# Edits to a minibinder against an Fe2OG dioxygenase domain-containing protein

The target was an Fe2OG dioxygenase domain-containing protein from Burkholderiaceae.

Target sequence: MGLLFEQSRLERVRTWAIANKQRFRPNGFGRQFALLQEFPDVPDAIWDIKRDVVAHFGLHDLPQEPLYRDLCGVITEGGAVHPHRDSNQGMLVHTRFNVMVSRPDGGGVPMIDGMLVDVPEGGIFRVDAGLLTHSCTPVIGARPRIILSFGFLSPLDRFSGLPFCISTP

Starting binder sequence: KTIEEYLELLKENSMVEIDKKGNVVRKATYEADEETLKYIVADEKSEGHTVKVEKQEDGYLIFSYDKDGNLVALFLI

In silico complex, binder last:
Amino acid sequence: MGLLFEQSRLERVRTWAIANKQRFRPNGFGRQFALLQEFPDVPDAIWDIKRDVVAHFGLHDLPQEPLYRDLCGVITEGGAVHPHRDSNQGMLVHTRFNVMVSRPDGGGVPMIDGMLVDVPEGGIFRVDAGLLTHSCTPVIGARPRIILSFGFLSPLDRFSGLPFCISTP
Amino acid sequence: KTIEEYLELLKENSMVEIDKKGNVVRKATYEADEETLKYIVADEKSEGHTVKVEKQEDGYLIFSYDKDGNLVALFLI
């Protein structure tokens, strides 16, 4: 069984993100993010979610990715992420665990290693950002895509053979 | 660091992000496709940057400057 977060927990995060997104850092057309460790008054609900993700995937022994660490990302209508890879740290792979806090009505779909990944709202998807080309299709409609993204450095084979999306059946 | 020195750090279809002290703080690699140049230019402009595109023999060099005139990113596509 996968981990899927309840709407009541996600709503706290969505409300906070929407109320604060004008203070987020721009990151291309229709895209902005907050570095959670540097942002004031981050809801406890976000850190509770991170704790659950870390526990579920056994991530306590992994170093945190040092540049962005943890972030909240918002993509509004027309925004997309172009196919790319991010830098690793030596032999350790830049790896992100992302929670779909707000799923847009259309688009905003993660693409990882050429495959579209169907992530339910409250679901989690892993991006091996230093190994695999990844992107996001353009957001369609007024409901933004909102994710929480928790960054780690992992040994190359740590998640080998595991699916990108983990959702409850 | 000079422009030539930053250029030596670039691989095909890649970028470096530069802080106010001139240090490289991020590197990324893009897929080679027709749309990559367009997206990069649009993204950098949306961040309020001034973008300069120079045609090279086998690609494009993209300079991105903040509102104060500091080079903040360099792309070879």
């Amino acid at each position: 069984m996968g981990l899927l977060f309840e709407q009541s927990r996600l709503e706290r995060v969505r409300t906070w993100a929407i109320a604060n997104k004008q203070r987020f850092r721009p990151n291309g057309f229709g895209r902005q993010f907050a570095l959670l460790q540097e942002f004031p008054d981050v809801p406890d609900a976000i850190w509770d979610i991170k704790r659950d993700v870390v526990a579920h995937f056994g991530l306590h022994d992994l170093p945190q990715e040092p540049l962005y660490r943890d972030l909240c990302g918002v993509i509004t209508e027309g925004g997309a992420v172009h196919p790319h890879r991010d830098s690793n740290q030596g032999m350790l792979v830049h790896t992100r665990f992302n929670v779909m806090v707000s799923r847009p009505d259309g688009g905003g779909v993660p693409m990882i290693d050429g495959m579209l990944v169907d992530v339910p709202e409250g679901g989690i998807f892993r991006v091996d950002a230093g190994l695999l080309t990844h992107s996001c299709t353009p957001v369609i409609g007024a409901r933004p895509r909102i994710i929480l993204s928790f960054g780690f450095l992992s040994p190359l084979d740590r998640f080998s053979g595991l699916p990108f999306c983990i959702s409850t059946p | 660091k000079t422009i030539e020195e930053y250029l030596e750090l670039l691989k095909e279809n890649s970028m470096v992000e530069i802080d106010k002290k001139g240090n490289v703080v991020r590197k990324a690699t893009y897929e080679a496709d027709e749309e990559t140049l367009k997206y990069i230019v649009a993204d950098e402009k949306s961040e309020g940057h001034t973008v300069k595109v120079e045609k090279q023999e086998d690609g494009y060099l993209i300079f991105s400057y903040d509102k104060d005139g500091n080079l903040v990113a360099l792309f070879l596509i």

All structures and effects on binding described here were computed predictions, not laboratory measurements.

## K27L

K27L was predicted to be strongly favorable for binding. In the binder's second strand, Lys27 had only grazed target Asp86 and Ser87. Leu27 packed against target Leu67 and Ser87, and its backbone hydrogen-bonded to Tyr68 and Ser87, suggesting that a nonpolar side chain seated the strand better. Elsewhere, binder Glu17 gained a salt bridge to target Arg25, while binder Glu31 left target Thr133. This became the working design.

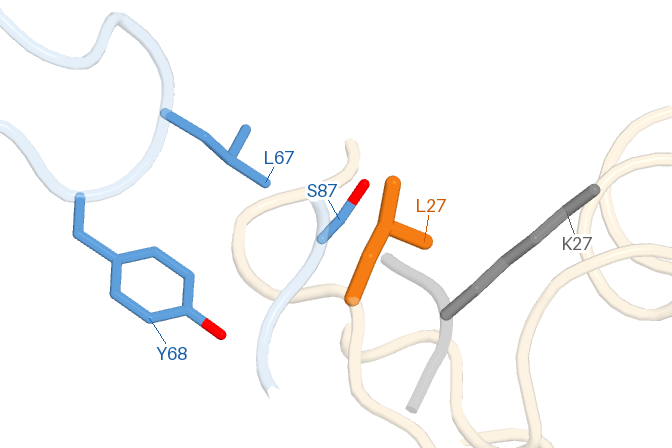
K27L, with the old side chain in gray, the new one in orange, and target Leu67, Tyr68 and Ser87 in blue. In every panel, a dashed line is a polar contact in that particular model; the text goes by what most predictions agree on, which may be fewer bonds.

## D43S

With D43S installed, the design was modelled as a far inferior binder. Asp43, in the binder's second helix, had lain against target Gly28, hydrogen-bonded to the Phe29 backbone and formed a salt bridge with Arg31. The variant could not be placed reliably, plausibly because a short, neutral serine cannot replace that charge pairing.

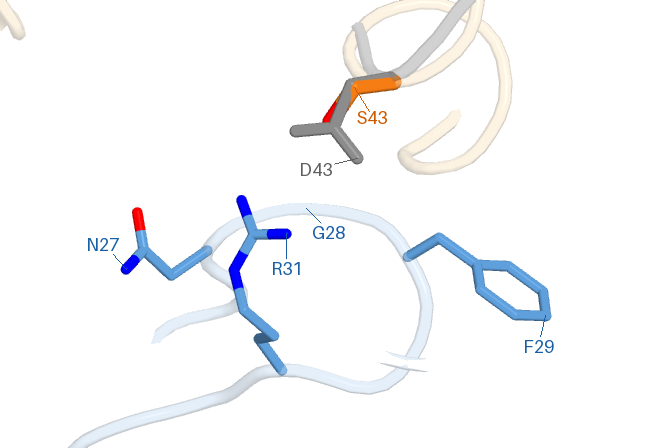
D43S superimposed on the earlier pose, with target Gly28, Phe29 and Arg31.

## A28T

After A28T, predicted affinity was much lower. Ala28, in the binder's second strand, had made only marginal contact with target His84, Arg85 and Asp86, and the variant gave no dependable complex. Threonine's branching near the backbone may have fitted poorly, but the contacts did not establish a cause.

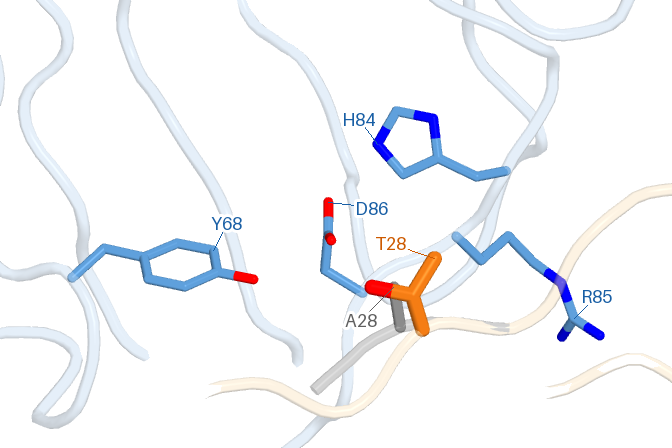
A28T beside target Tyr68, His84, Arg85 and Asp86.

## T29K

For T29K, the prediction was that binding went down. Like threonine, binder Lys29 paired its strand backbone with that of target Arg85, but it also laid a positive side chain against the arginine, probably causing repulsion. Binder Asn13 gained a hydrogen bond to target Ser87, whereas binder Leu27 lost its backbone pairing with that residue.

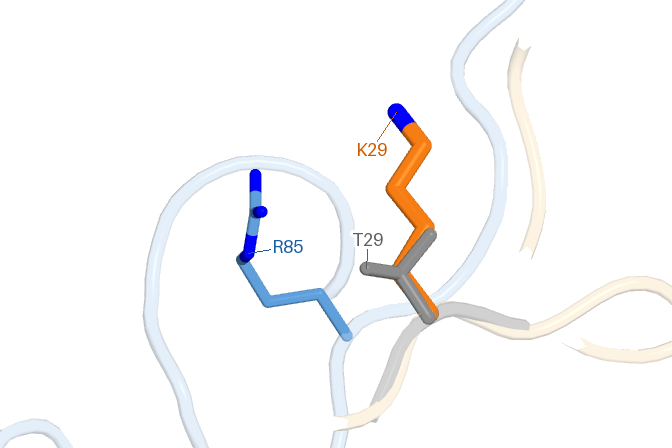
T29K beside target Arg85.

## R26G

The computed effect of R26G was to lower affinity sharply. Binder Arg26 had hydrogen-bonded to target Asn27 and rested against Phe33 and Tyr68; glycine retained only a faint contact with Tyr68. Binder Tyr39 and Asp43 also lost hydrogen bonds. The long side chain appeared to tie the strand to these aromatic target residues.

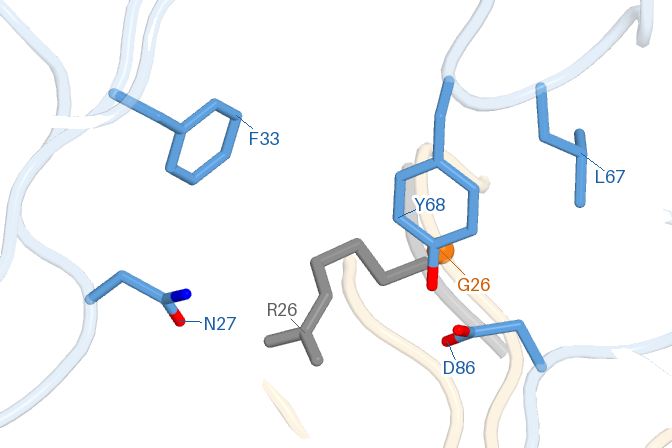
R26G among target Asn27, Phe33, Tyr68 and Asp86.

## E47M

E47M was predicted to be strongly unfavorable for binding. Glu47, in the binder's second helix, had lain along target Pro26, Asn27 and Gly28 and hydrogen-bonded to the Gly28 backbone. No reliable binding arrangement emerged with methionine, which presumably could not stand in for a carboxylate against this loop.

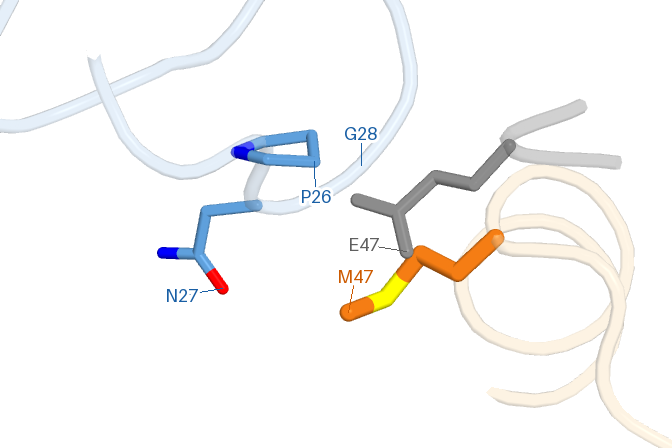
E47M near target Pro26, Asn27 and Gly28.

## T29V+Y39E

With T29V+Y39E installed, the design was expected to be an inferior binder. Binder Val29 kept the backbone bond to target Arg85 and added packing against it. In the binder's helix, Glu39 stayed against target His82 and hydrogen-bonded to it, but lacked tyrosine's bond to target Arg31. Binder Asp43 also lost its bond to the target Phe29 backbone. The decline could not be assigned to either edit alone.

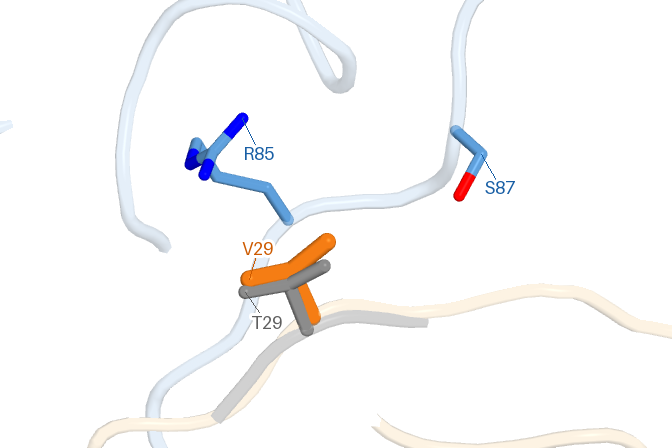
The T29V edit beside target Arg85 and Ser87.

## A28K+T29V

After A28K+T29V, modelled affinity was higher. Binder Lys28 packed against target His84, which alanine had scarcely reached, and binder Val29 again lay against target Arg85. Target Ser87 gained hydrogen bonds to binder Asn13 and the Leu27 backbone, although its packing with Leu27 was lost. Fuller side-chain contact along the strand may have helped, but neither edit was tested alone. Both joined K27L in the working design.

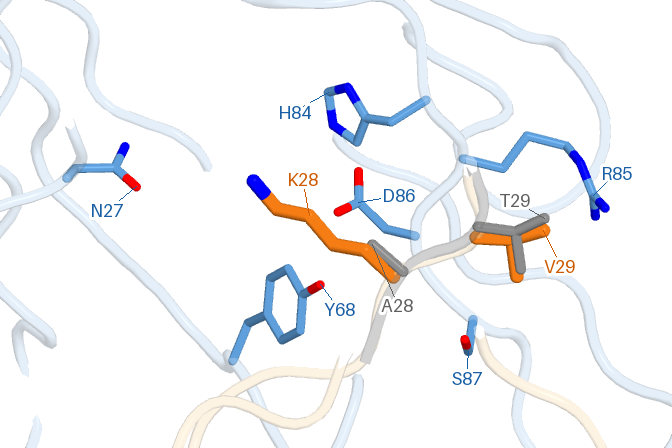
A28K+T29V alongside target His84, Arg85, Asp86 and Ser87.

## I18Q+V24K

For I18Q+V24K, the prediction was that binding fell steeply. Ile18, in the binder's first strand, had brushed target Arg25, and Val24, in a binder loop, had packed against target Leu67. The variant's placement was uncertain. Replacing nonpolar side chains with polar ones could have disturbed the Leu67 contact or the binder's own fold.

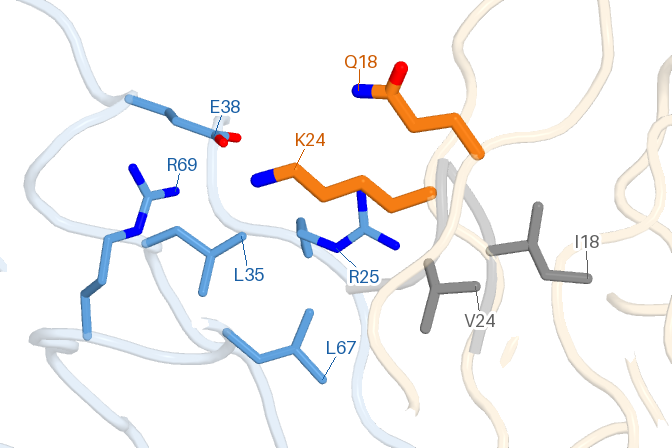
I18Q+V24K superimposed on the earlier pose, with target Arg25, Leu35 and Leu67.

## K67E

K67E left computed affinity essentially unchanged. Neither lysine nor glutamate at this binder loop position contacted the target consistently, which probably explained why reversing the charge mattered little. The edit was not carried forward.

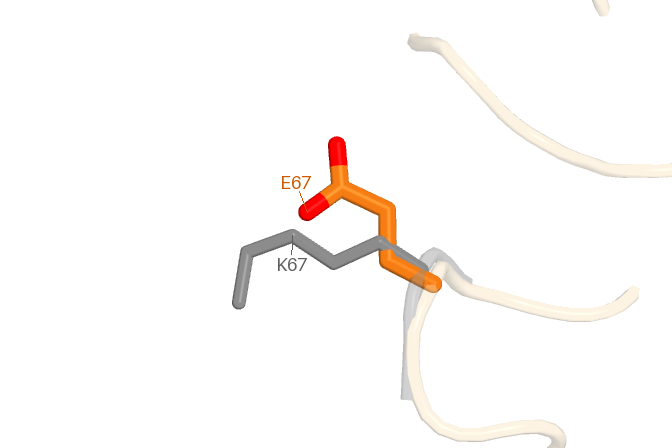
K67E, with no target residue near enough to be drawn.

## L27H+E47I

L27H+E47I was predicted to be unfavorable for binding. Binder His27 hydrogen-bonded to target Ser87 but gave up leucine's contacts with Leu67 and Tyr68. Binder Ile47 still lay against the target loop around Gly28, without a hydrogen bond to its backbone. Binder Arg26 also lost target Asn27 and Phe33 and approached the like-charged Arg25. Either edit could have been responsible.

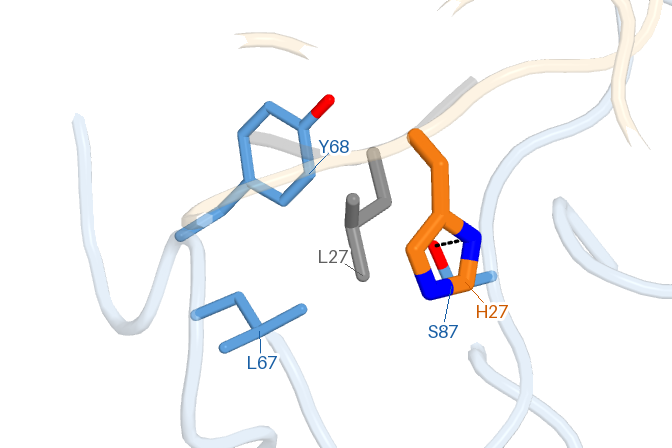
The L27H edit beside target Leu67, Tyr68 and Ser87.

## K28E

With K28E installed, the design was modelled as a much poorer binder. Binder Glu28 packed against target His84 as lysine had, but brought a negative charge close to target Asp86, making repulsion a likely cause. Binder Arg26 also lost contact with target Phe33.

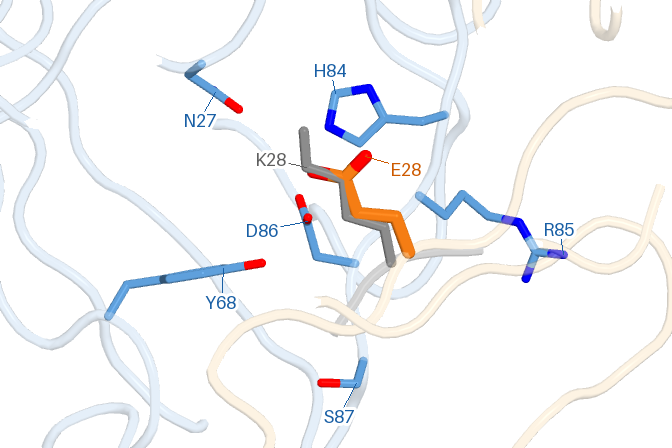
K28E near target His84, Arg85 and Asp86.

## L27K+V29T

After L27K+V29T, which restored the starting residues at both positions, predicted affinity was far lower. Binder Lys27 still reached target Leu67 and paired with the Ser87 backbone, while binder Thr29 kept its backbone bond to target Arg85 but no longer packed against it. Binder Val24 and Asn13 lost target Leu67 and Ser87, respectively. Backbone pairing apparently did not suffice, although the edits' separate effects were unresolved.

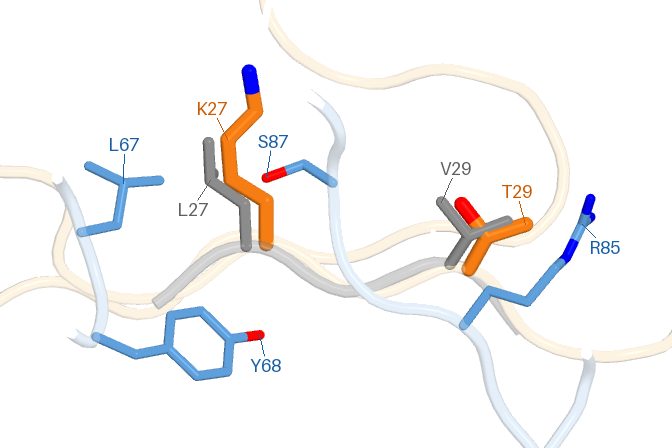
L27K+V29T with target Leu67, Tyr68, Arg85 and Ser87.

## R26N

For R26N, the computed result was a large drop in binding. Binder Asn26 lacked arginine's contacts with target Asn27, Phe33 and Tyr68, instead touching Leu67 and hydrogen-bonding to Ser87. The binder shifted on the target, and its Glu17 lost the salt bridge to target Arg25. A short polar side chain seemed unable to reproduce arginine's reach.

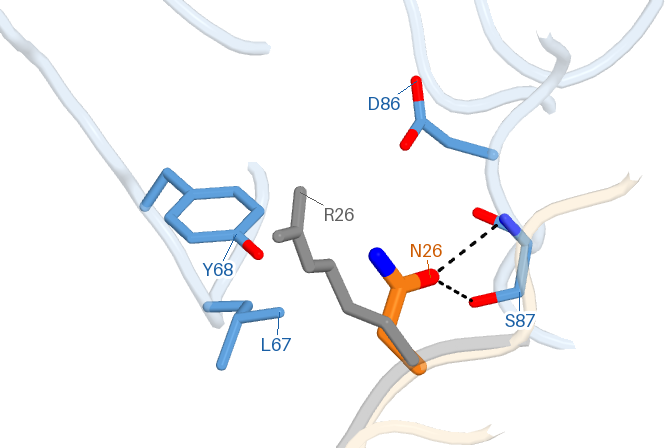
R26N, with the earlier binder superimposed on the new pose beside target Leu67, Tyr68 and Ser87.

## N13E+V29H

The predicted effect of N13E+V29H was to lower affinity greatly. Glu13, in a binder loop, preserved the hydrogen bond to target Ser87, and binder His29 preserved both backbone pairing and packing with target Arg85. The contacts therefore did not explain the loss.

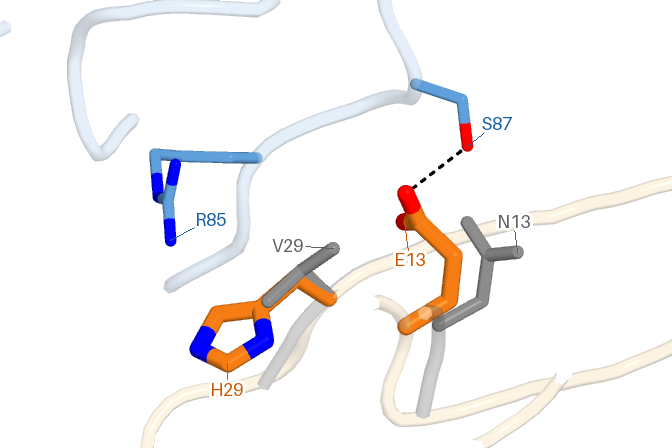
N13E+V29H beside target Arg85 and Ser87.

## L27R

L27R was modelled as highly unfavorable for binding. Binder Arg27 hydrogen-bonded to target Ser87 and the Asn88 backbone, but no longer contacted Leu67 or Tyr68. Binder Val24 also came away from target Leu67. The new polar bonds apparently did not compensate for the lost hydrophobic packing.

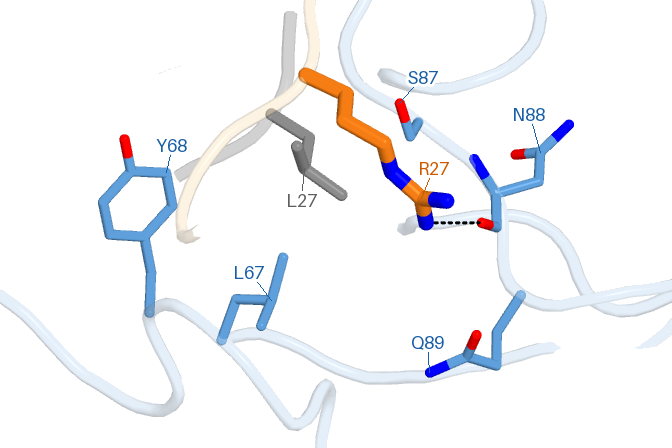
L27R among target Leu67, Tyr68, Ser87 and Asn88.

## L27Q

With L27Q installed, the design was expected to be a far weaker binder. Binder Gln27 reproduced leucine's contacts, yet binder Val24 again lost target Leu67. Together with the lysine, histidine and arginine designs, this suggested that position 27 needed to be nonpolar as well as within reach of Leu67.

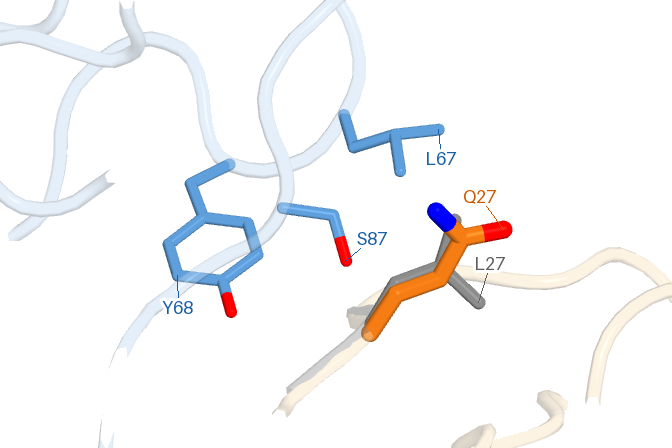
L27Q beside target Leu67, Tyr68 and Ser87.

## E47D

After E47D, predicted affinity was higher. Binder Asp47 kept the packing against target Pro26 and Gly28 and hydrogen-bonded to the Gly28 backbone, whereas glutamate in the working design had bonded to that of Phe29. Unlike methionine or isoleucine, aspartate preserved the carboxylate, and its shorter, less flexible side chain may have suited the loop better. The edit was retained.

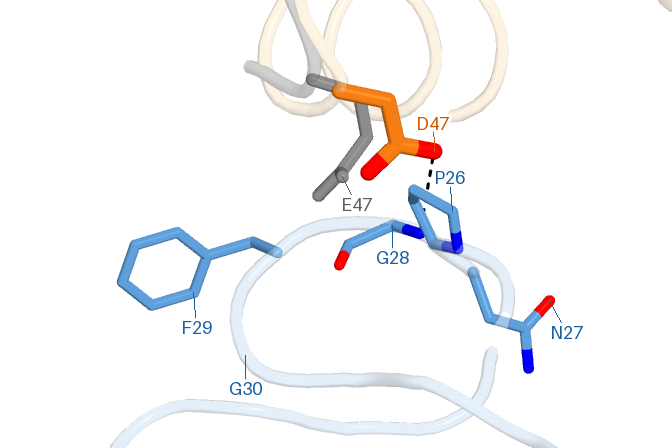
E47D against target Pro26, Gly28 and Phe29.

## The design carrying K27L+A28K+T29V+E47D

The best design combined K27L+A28K+T29V+E47D. It was predicted to bind far better than the starting design, and its interface was modelled with confidence.

Final binder sequence: KTIEEYLELLKENSMVEIDKKGNVVRLKVYEADEETLKYIVADEKSDGHTVKVEKQEDGYLIFSYDKDGNLVALFLI

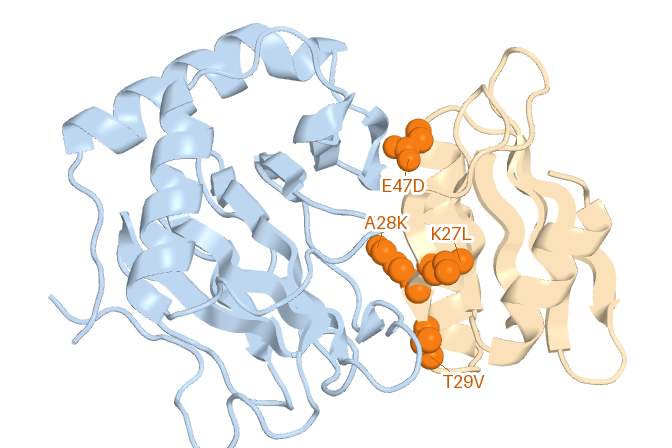
The final complex, with the target in pale blue, the binder in pale orange and the side chains changed by K27L+A28K+T29V+E47D as orange spheres.

## What the predictions favored

The predictions favored a binder strand paired with the target backbone at Arg85 and Ser87. On that strand, they preferred a long arginine at position 26 to reach target Asn27, Phe33 and Tyr68, and a nonpolar leucine at 27 to cover target Leu67 together with binder Val24. Binder Lys28 and Val29 were favored as a pair, against target His84 and Arg85. On the binder's second helix, carboxylates were preferred: Asp43 for the charge of target Arg31, and Asp47 for the target backbone at Gly28.

The predictions argued against shortening binder residue 26, placing polar or charged side chains at 27, putting threonine at 28, or removing the acid at 43 or 47. They also disfavored like charges across the interface, namely glutamate at binder position 28 near target Asp86 and lysine at 29 near target Arg85.